# Designing a minibinder against a beta/gamma crystallin domain

The target was a beta/gamma crystallin 'Greek key' domain-containing protein from Clupeocephala, possibly a single domain of it.

Target sequence: MLAGLLLWSRSVVLMSWIIFYEDRNFQGRSYETSSDCAELTSYLSRCSSCRVESGCFMVYERSNYMGHQMLVRRGEYPDTQCLTGMSMSDCIRSCRMIPMHRGPFRMKIYERENFGGQMYELMDDCDSIMDCYRMSNCQSAHVMDGHWLMYEQPHYKGRMMYLRPGEYRSMRDMGMGPMGMRIGSIRRIMEPC

Starting binder sequence: SLVQRYIRQLREVAKGDDQHAFFAAYQRRNADPRLTDADRRELGAAMRVLFREVERRLLARAQ

In silico complex, binder last:
Amino acid sequence: MLAGLLLWSRSVVLMSWIIFYEDRNFQGRSYETSSDCAELTSYLSRCSSCRVESGCFMVYERSNYMGHQMLVRRGEYPDTQCLTGMSMSDCIRSCRMIPMHRGPFRMKIYERENFGGQMYELMDDCDSIMDCYRMSNCQSAHVMDGHWLMYEQPHYKGRMMYLRPGEYRSMRDMGMGPMGMRIGSIRRIMEPC
Amino acid sequence: SLVQRYIRQLREVAKGDDQHAFFAAYQRRNADPRLTDADRRELGAAMRVLFREVERRLLARAQ
């Protein structure tokens, strides 16, 4: 019980805060949040810059946590069109707050959809899924503990997808594009992100 | 002025240990339709300073 209280206190210190701005270089109207936002256009007509004051967020090209996505950490992003994988003039339409996780990391990856086929369990980073597990595709996953980034290519390259605790029965349905996503590497999101 | 009163109130809330209550107090005030865009910028700038002070104080206590 006392250990739980100490962990809770440290989580409060890590309160997350992101500010979105309509115009580049932190100009125009702004909208701020410490949590998820499924539809930024409910608050801003466009988003061309942002500032992460604390914590880590995943920002998404489309509403409802869809499309290209990018991890953002404390710092300034004066032109969101320059973020990797984003090419639209108002390229951020949703975001997720990534809670900091201390403790074990556990997830399972599966060859086929609906947790079918060969399964492998990860408790640490894997810089090449093919080398670690002889698996070229991951069609479903179950995240039991921690927050993770999956990358299209080995060595944490290519498009990324954020997975939080939960069940992911079909990777192709996660809004990554018409082909779905090949999985080349996977890493934990740790402090500092 | 209203924004100056809000900054004073936030400064008092910032003395506590509940960062979530502090952020919520900021959000309620920043949503007030009586504030102009200039007022919101001033309130936001003050909030950023107070947030860093709260953060530093809480980190110091955790050691």

All structures and effects on binding described here were predicted by computer, and none was measured.

## Helix 2 and the target's M15

The first variant was Q19H/F23Y. In binder helix 2, Q19 packed against the target's M15 and hydrogen-bonded to its backbone, while F23 lay against target M15, W17 and S34. The variant was predicted to bind worse than its parent, the starting design. Both new side chains kept those contacts, and H19 also reached target L14, so the contacts did not explain the decline.

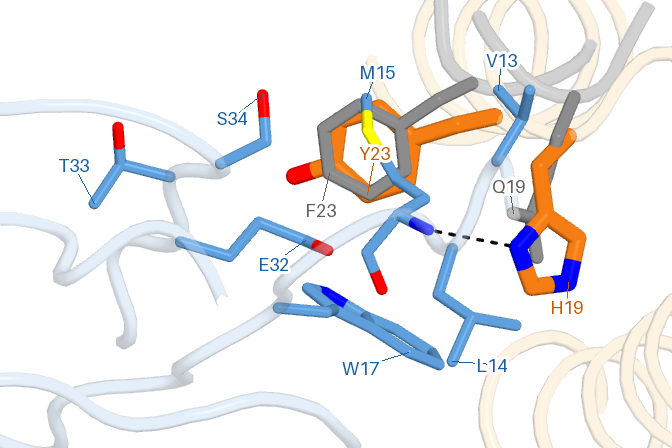
F23Y and Q19H near target L14, M15, W17 and S34, with old side chains gray, new ones orange and target residues blue. These views use one predicted model apiece and draw its polar contacts as dashes; the discussion ignores those that don't recur across predictions.

Q9E/H20E changed Q9, which had no steady target contact from helix 1, and H20, which rested on the target's M15 from helix 2. It underperformed in silico. E20 only grazed M15, E9 stayed clear of the target, and binder R48 gained packing against target R51. Looser packing on M15 may have contributed, but neither replacement was tested alone.

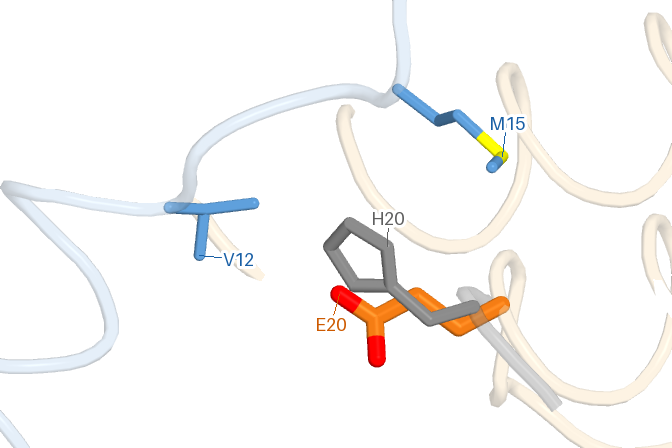
H20E beside target V12 and M15.

H20N/N30R again replaced the histidine on target M15, together with a helix 2 asparagine that brushed target E32. This variant was a better predicted binder and became the parent. R30 formed a salt bridge with E32 and a hydrogen bond to target S30, whereas N20 hardly met M15. Arginine's reach and positive charge suit a nearby glutamate, making it the likelier source of the gain, although the two replacements were not separated.

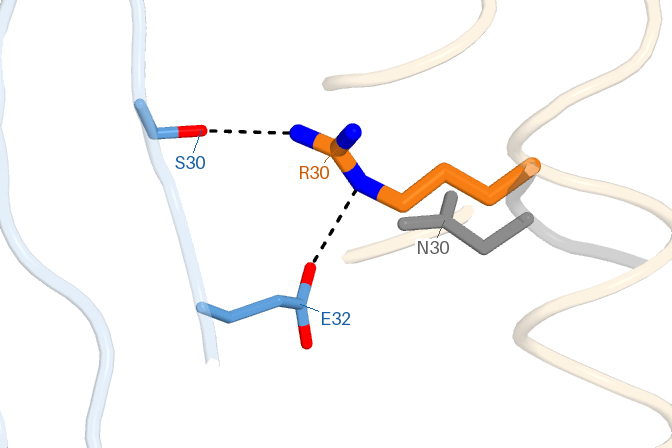
N30R with target S30 and E32.

N20E/F23W altered the binder's light contact with target M15 and its phenylalanine on target M15, W17 and S34. Predicted binding was about unchanged, and the parent was retained. E20 had no steady partner, while W23 kept all three. The site apparently had room for a larger aromatic ring, and position 20 seemed to contribute little in this parent.

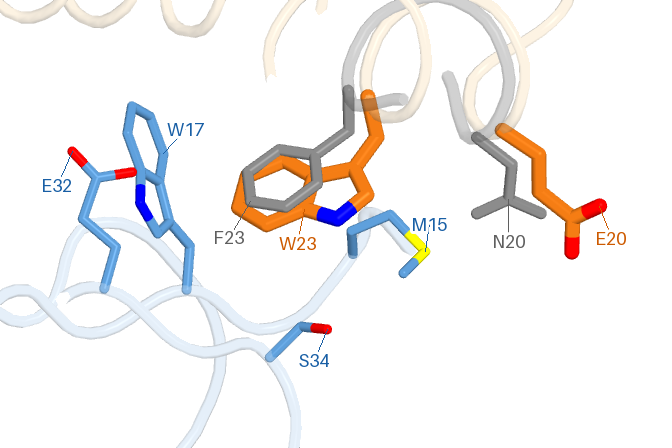
F23W and N20E near target M15, W17, E32 and S34.

## Helices 2 and 3 along the target's strands

Y26D/E55R/A62L involved both helices. Y26, in helix 2, packed against and hydrogen-bonded to target E32. In helix 3, E55 lay on target L14 and formed a salt bridge with target R74, and A62 met target R10 through packing and a backbone hydrogen bond. The combination was predicted to destabilize the complex severely. The binder could not be placed reliably, but like-charge repulsion was a plausible cause, with an aspartate introduced near E32 and an arginine near R74.

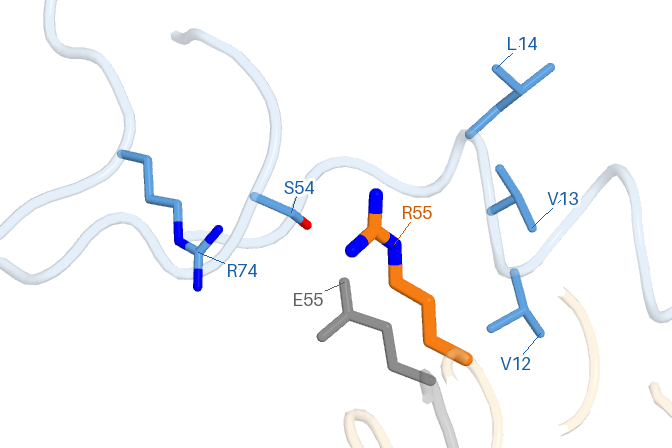
E55R near target L14, S54 and R74.

In F23Y/Y26R/R48E, the binder gave up its phenylalanine on target M15, W17 and S34 and its tyrosine on target E32. It also lost R48 of helix 3, which packed on target W17 and E53 and paired with the latter's charge, despite lying near target R51. The variant was a far poorer predicted binder, with no dependable model of the complex. Arginine at 26 might have complemented E32, but it removed a ring, and glutamate at 48 would probably repel E53.

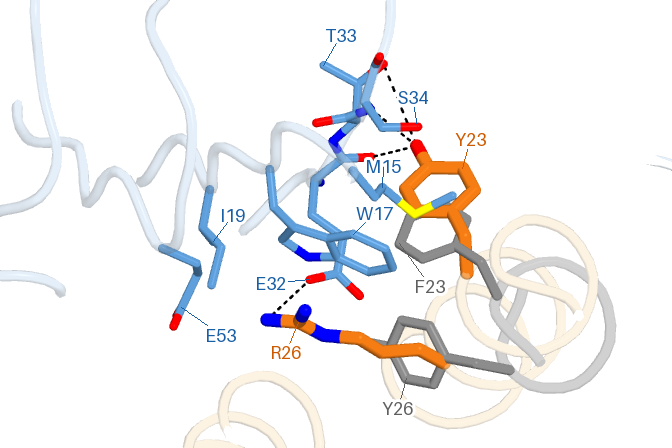
F23Y and Y26R near target M15, W17, E32 and S34.

E55L/L59V/Q63D changed the end of helix 3 and the tail beyond it. E55 had contacted target L14 and R74, L59 had no steady partner, and Q63 made a backbone hydrogen bond to target R10. The result was predicted to bind much worse. L55 packed on target L7 and L14, V59 also reached L14, and D63 merely brushed target S9. The added hydrophobic contact apparently could not make up for the lost salt bridge and hydrogen bond.

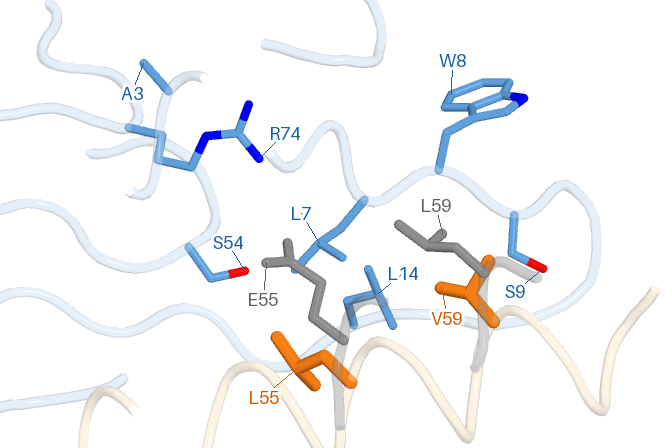
E55L and L59V near target L7, L14 and R74.

Y26K/F51Q replaced an aromatic residue in each helix: Y26, on target E32, and F51, on target M15, W17 and S54. It underperformed badly in silico, and its position on the target was uncertain. Flexible polar side chains would probably cover these surfaces less well than rings, especially the hydrophobic pair M15 and W17.

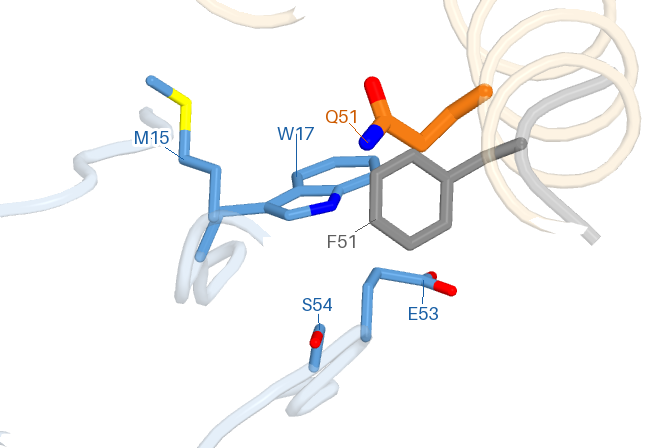
F51Q with target M15, W17, E53 and S54.

R41Y/R48K/E55Q lay wholly in helix 3. R41 had skimmed target F26 and G28, R48 had engaged target W17 and E53, and E55 had met target L14 and R74. This variant was predicted to bind worse. Y41 found no steady partner, and K48 preserved the arginine's contacts. Q55 stayed on L14 and hydrogen-bonded to target S54 and the M15 backbone, while binder Q27 gained a hydrogen bond to the target's E32 backbone. The neutral glutamine could not keep the salt bridge to R74, however, which may have outweighed these additions.

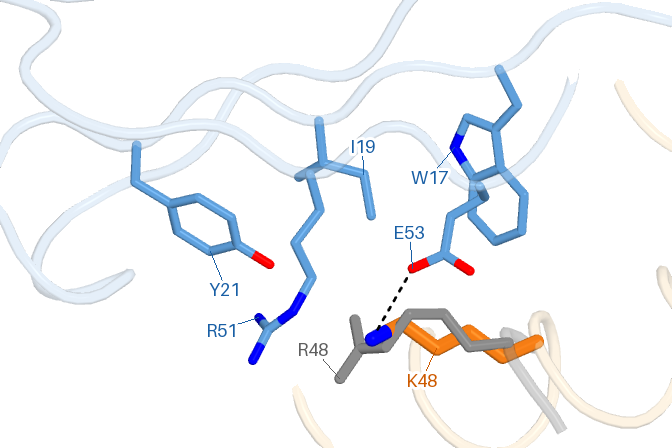
R48K near target W17, R51 and E53.

F23R/E55M removed both the helix 2 ring on target M15, W17 and S34 and the helix 3 carboxylate paired with target R74. A large destabilization of the complex was predicted, and no reliable arrangement emerged. Either change could have been responsible, since one put a charge against a hydrophobic patch and the other withdrew an arginine's acidic partner.

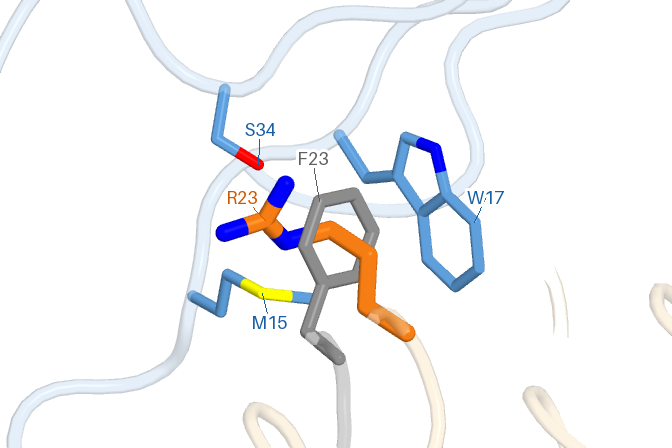
F23R facing target M15, W17 and S34.

## The rim and the centre of the interface

Q19Y/Q27K/A62W changed three peripheral residues. In helix 2, Q19 packed on target L14 and M15 and bonded to the M15 backbone, and Q27 grazed target E32. In helix 3, A62 sat against target R10. The variant was a poorer predicted binder. Y19 lay on target V13 and L14 without the hydrogen bond, K27 made no steady contact, and W62 packed on target R10 and S11 and bonded to the R10 backbone. Binder F23 also lost target S34, and binder E55 lost L14, suggesting that the bulky rings had shifted the helices.

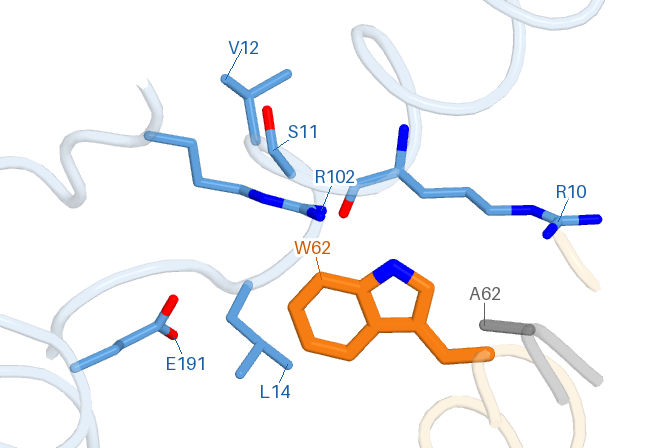
A62W near target R10, S11 and V12.

F23D/Q27A/R48E replaced the binder's ring on target M15, W17 and S34, its glutamine near target E32, and its arginine on target W17 and E53. Predicted binding was far worse, and the complex could not be modelled with confidence. A short, charged aspartate would be a poor cover for methionine and tryptophan, and E48 would again face the like charge of E53.

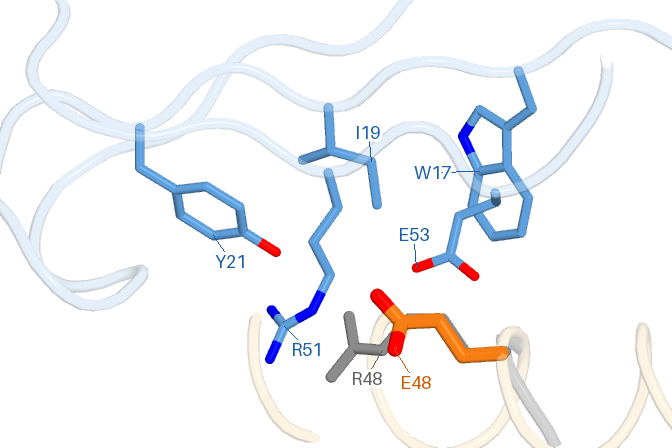
R48E near target W17, R51 and E53, with the variant laid onto the parent's pose.

Y26M/R52E/A62T altered the tyrosine on target E32, the alanine on target R10, and R52 of helix 3. That arginine formed a salt bridge and a backbone hydrogen bond with target E53, although it lay near target R74. The variant greatly underperformed in silico, leaving no trustworthy contacts to inspect. Methionine lacks tyrosine's ring and hydroxyl, and the charge reversal at 52 may have cost more at E53 than it gained near R74.

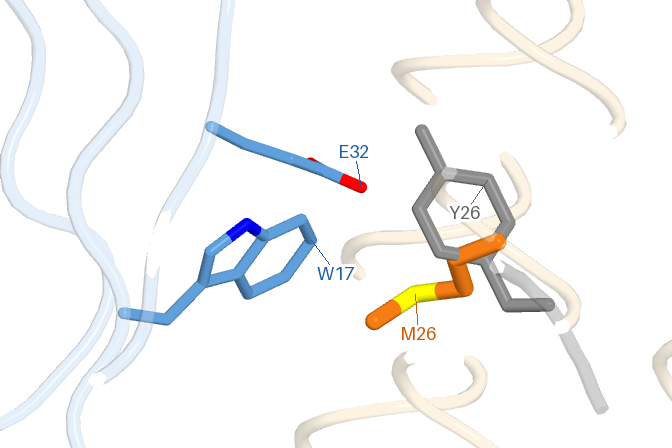
Y26M beside target W17 and E32.

L59K/Q63R added positive charge near the binder's C terminus, where L59 had no steady partner and Q63 made a backbone hydrogen bond to target R10. It performed about as well as the parent in silico and was not carried forward. K59 came near the like charge of target R74, and R63 lost steady contact. This end therefore seemed tolerant, which made the loss of E55 the likelier problem in E55L/L59V/Q63D.

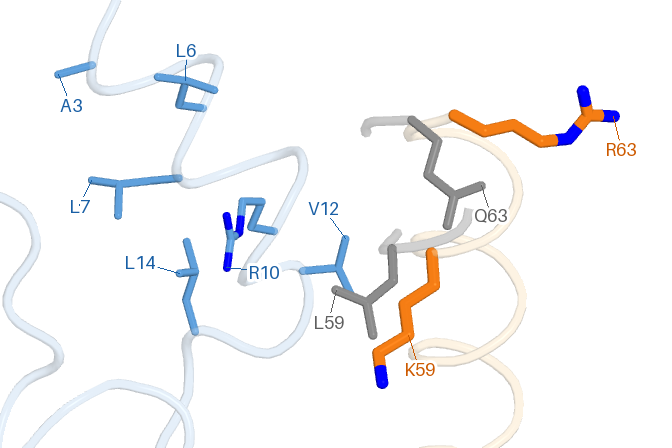
L59K and Q63R near target L7, R10, V12 and L14.

R30M/F51P replaced the helix 2 arginine bonded to target S30 and E32 and the helix 3 ring on target M15, W17 and S54. The variant was predicted to bind much worse and had no well-defined placement. Methionine cannot form the salt bridge, and proline, besides removing the aromatic surface, probably distorted the helix.

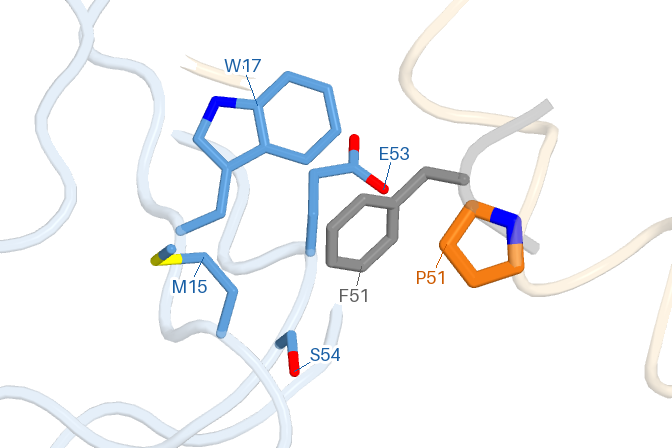
F51P near target M15, W17 and S54, with the variant laid onto the parent's pose.

F22L/T36S/D39E changed residues in helix 2, the following loop and helix 3, none in steady contact with the target. It outperformed the parent in silico and took its place. The new side chains made no steady contacts either. Elsewhere, binder F23 gained packing on target T33, binder Q27 bonded to the target's E32 backbone, and binder Q19 lost target L14. A small adjustment of the helices may have helped, but the contacts offered no direct explanation.

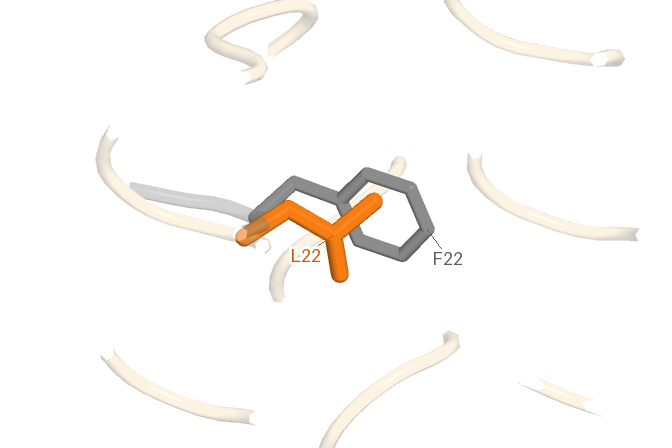
F22L, with no target residue close enough to be drawn.

## What the predictions favor

The best design carried H20N/F22L/N30R/T36S/D39E and was predicted to bind far better than the starting design, with a confidently modelled interface.

Final binder sequence: SLVQRYIRQLREVAKGDDQNALFAAYQRRRADPRLSDAERRELGAAMRVLFREVERRLLARAQ

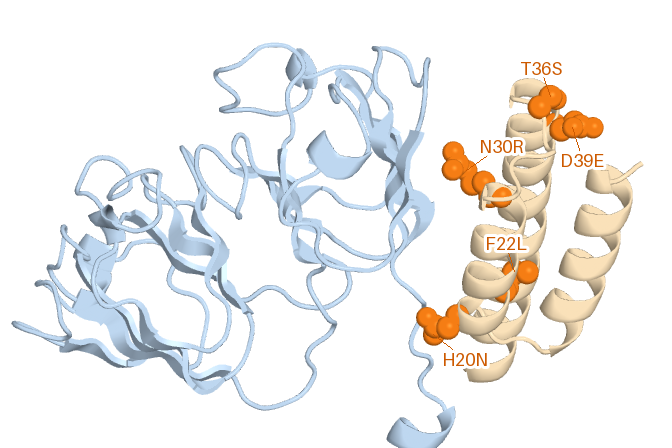
The whole final complex, with the target pale blue, the binder pale orange and side chains that differ from the start as orange spheres.

Because every variant combined replacements, the preferences at individual positions remain inferences. The predictions favor aromatic side chains at binder positions 23 and 51, covering the target's M15 and W17 with support from binder M47. Phenylalanine served at both, and tryptophan appeared tolerable at 23. Tyrosine is favored at 26, where it both packed against and hydrogen-bonded to target E32, and glutamine at 19, where it bonded to the target's M15 backbone.

Around this centre, the predictions favor complementary charges: arginine at binder position 30 for target E32, positive side chains at 48 and 52 for target E53, and glutamate at 55 for target R74. Every variant that replaced Y26, F51 or E55 was a poorer predicted binder, even when it gained other contacts. The changes to avoid are charged or polar substitutes for the central rings, reversal or removal of the paired charges, proline within helix 3, and probably bulky rings at 19 and 62 together.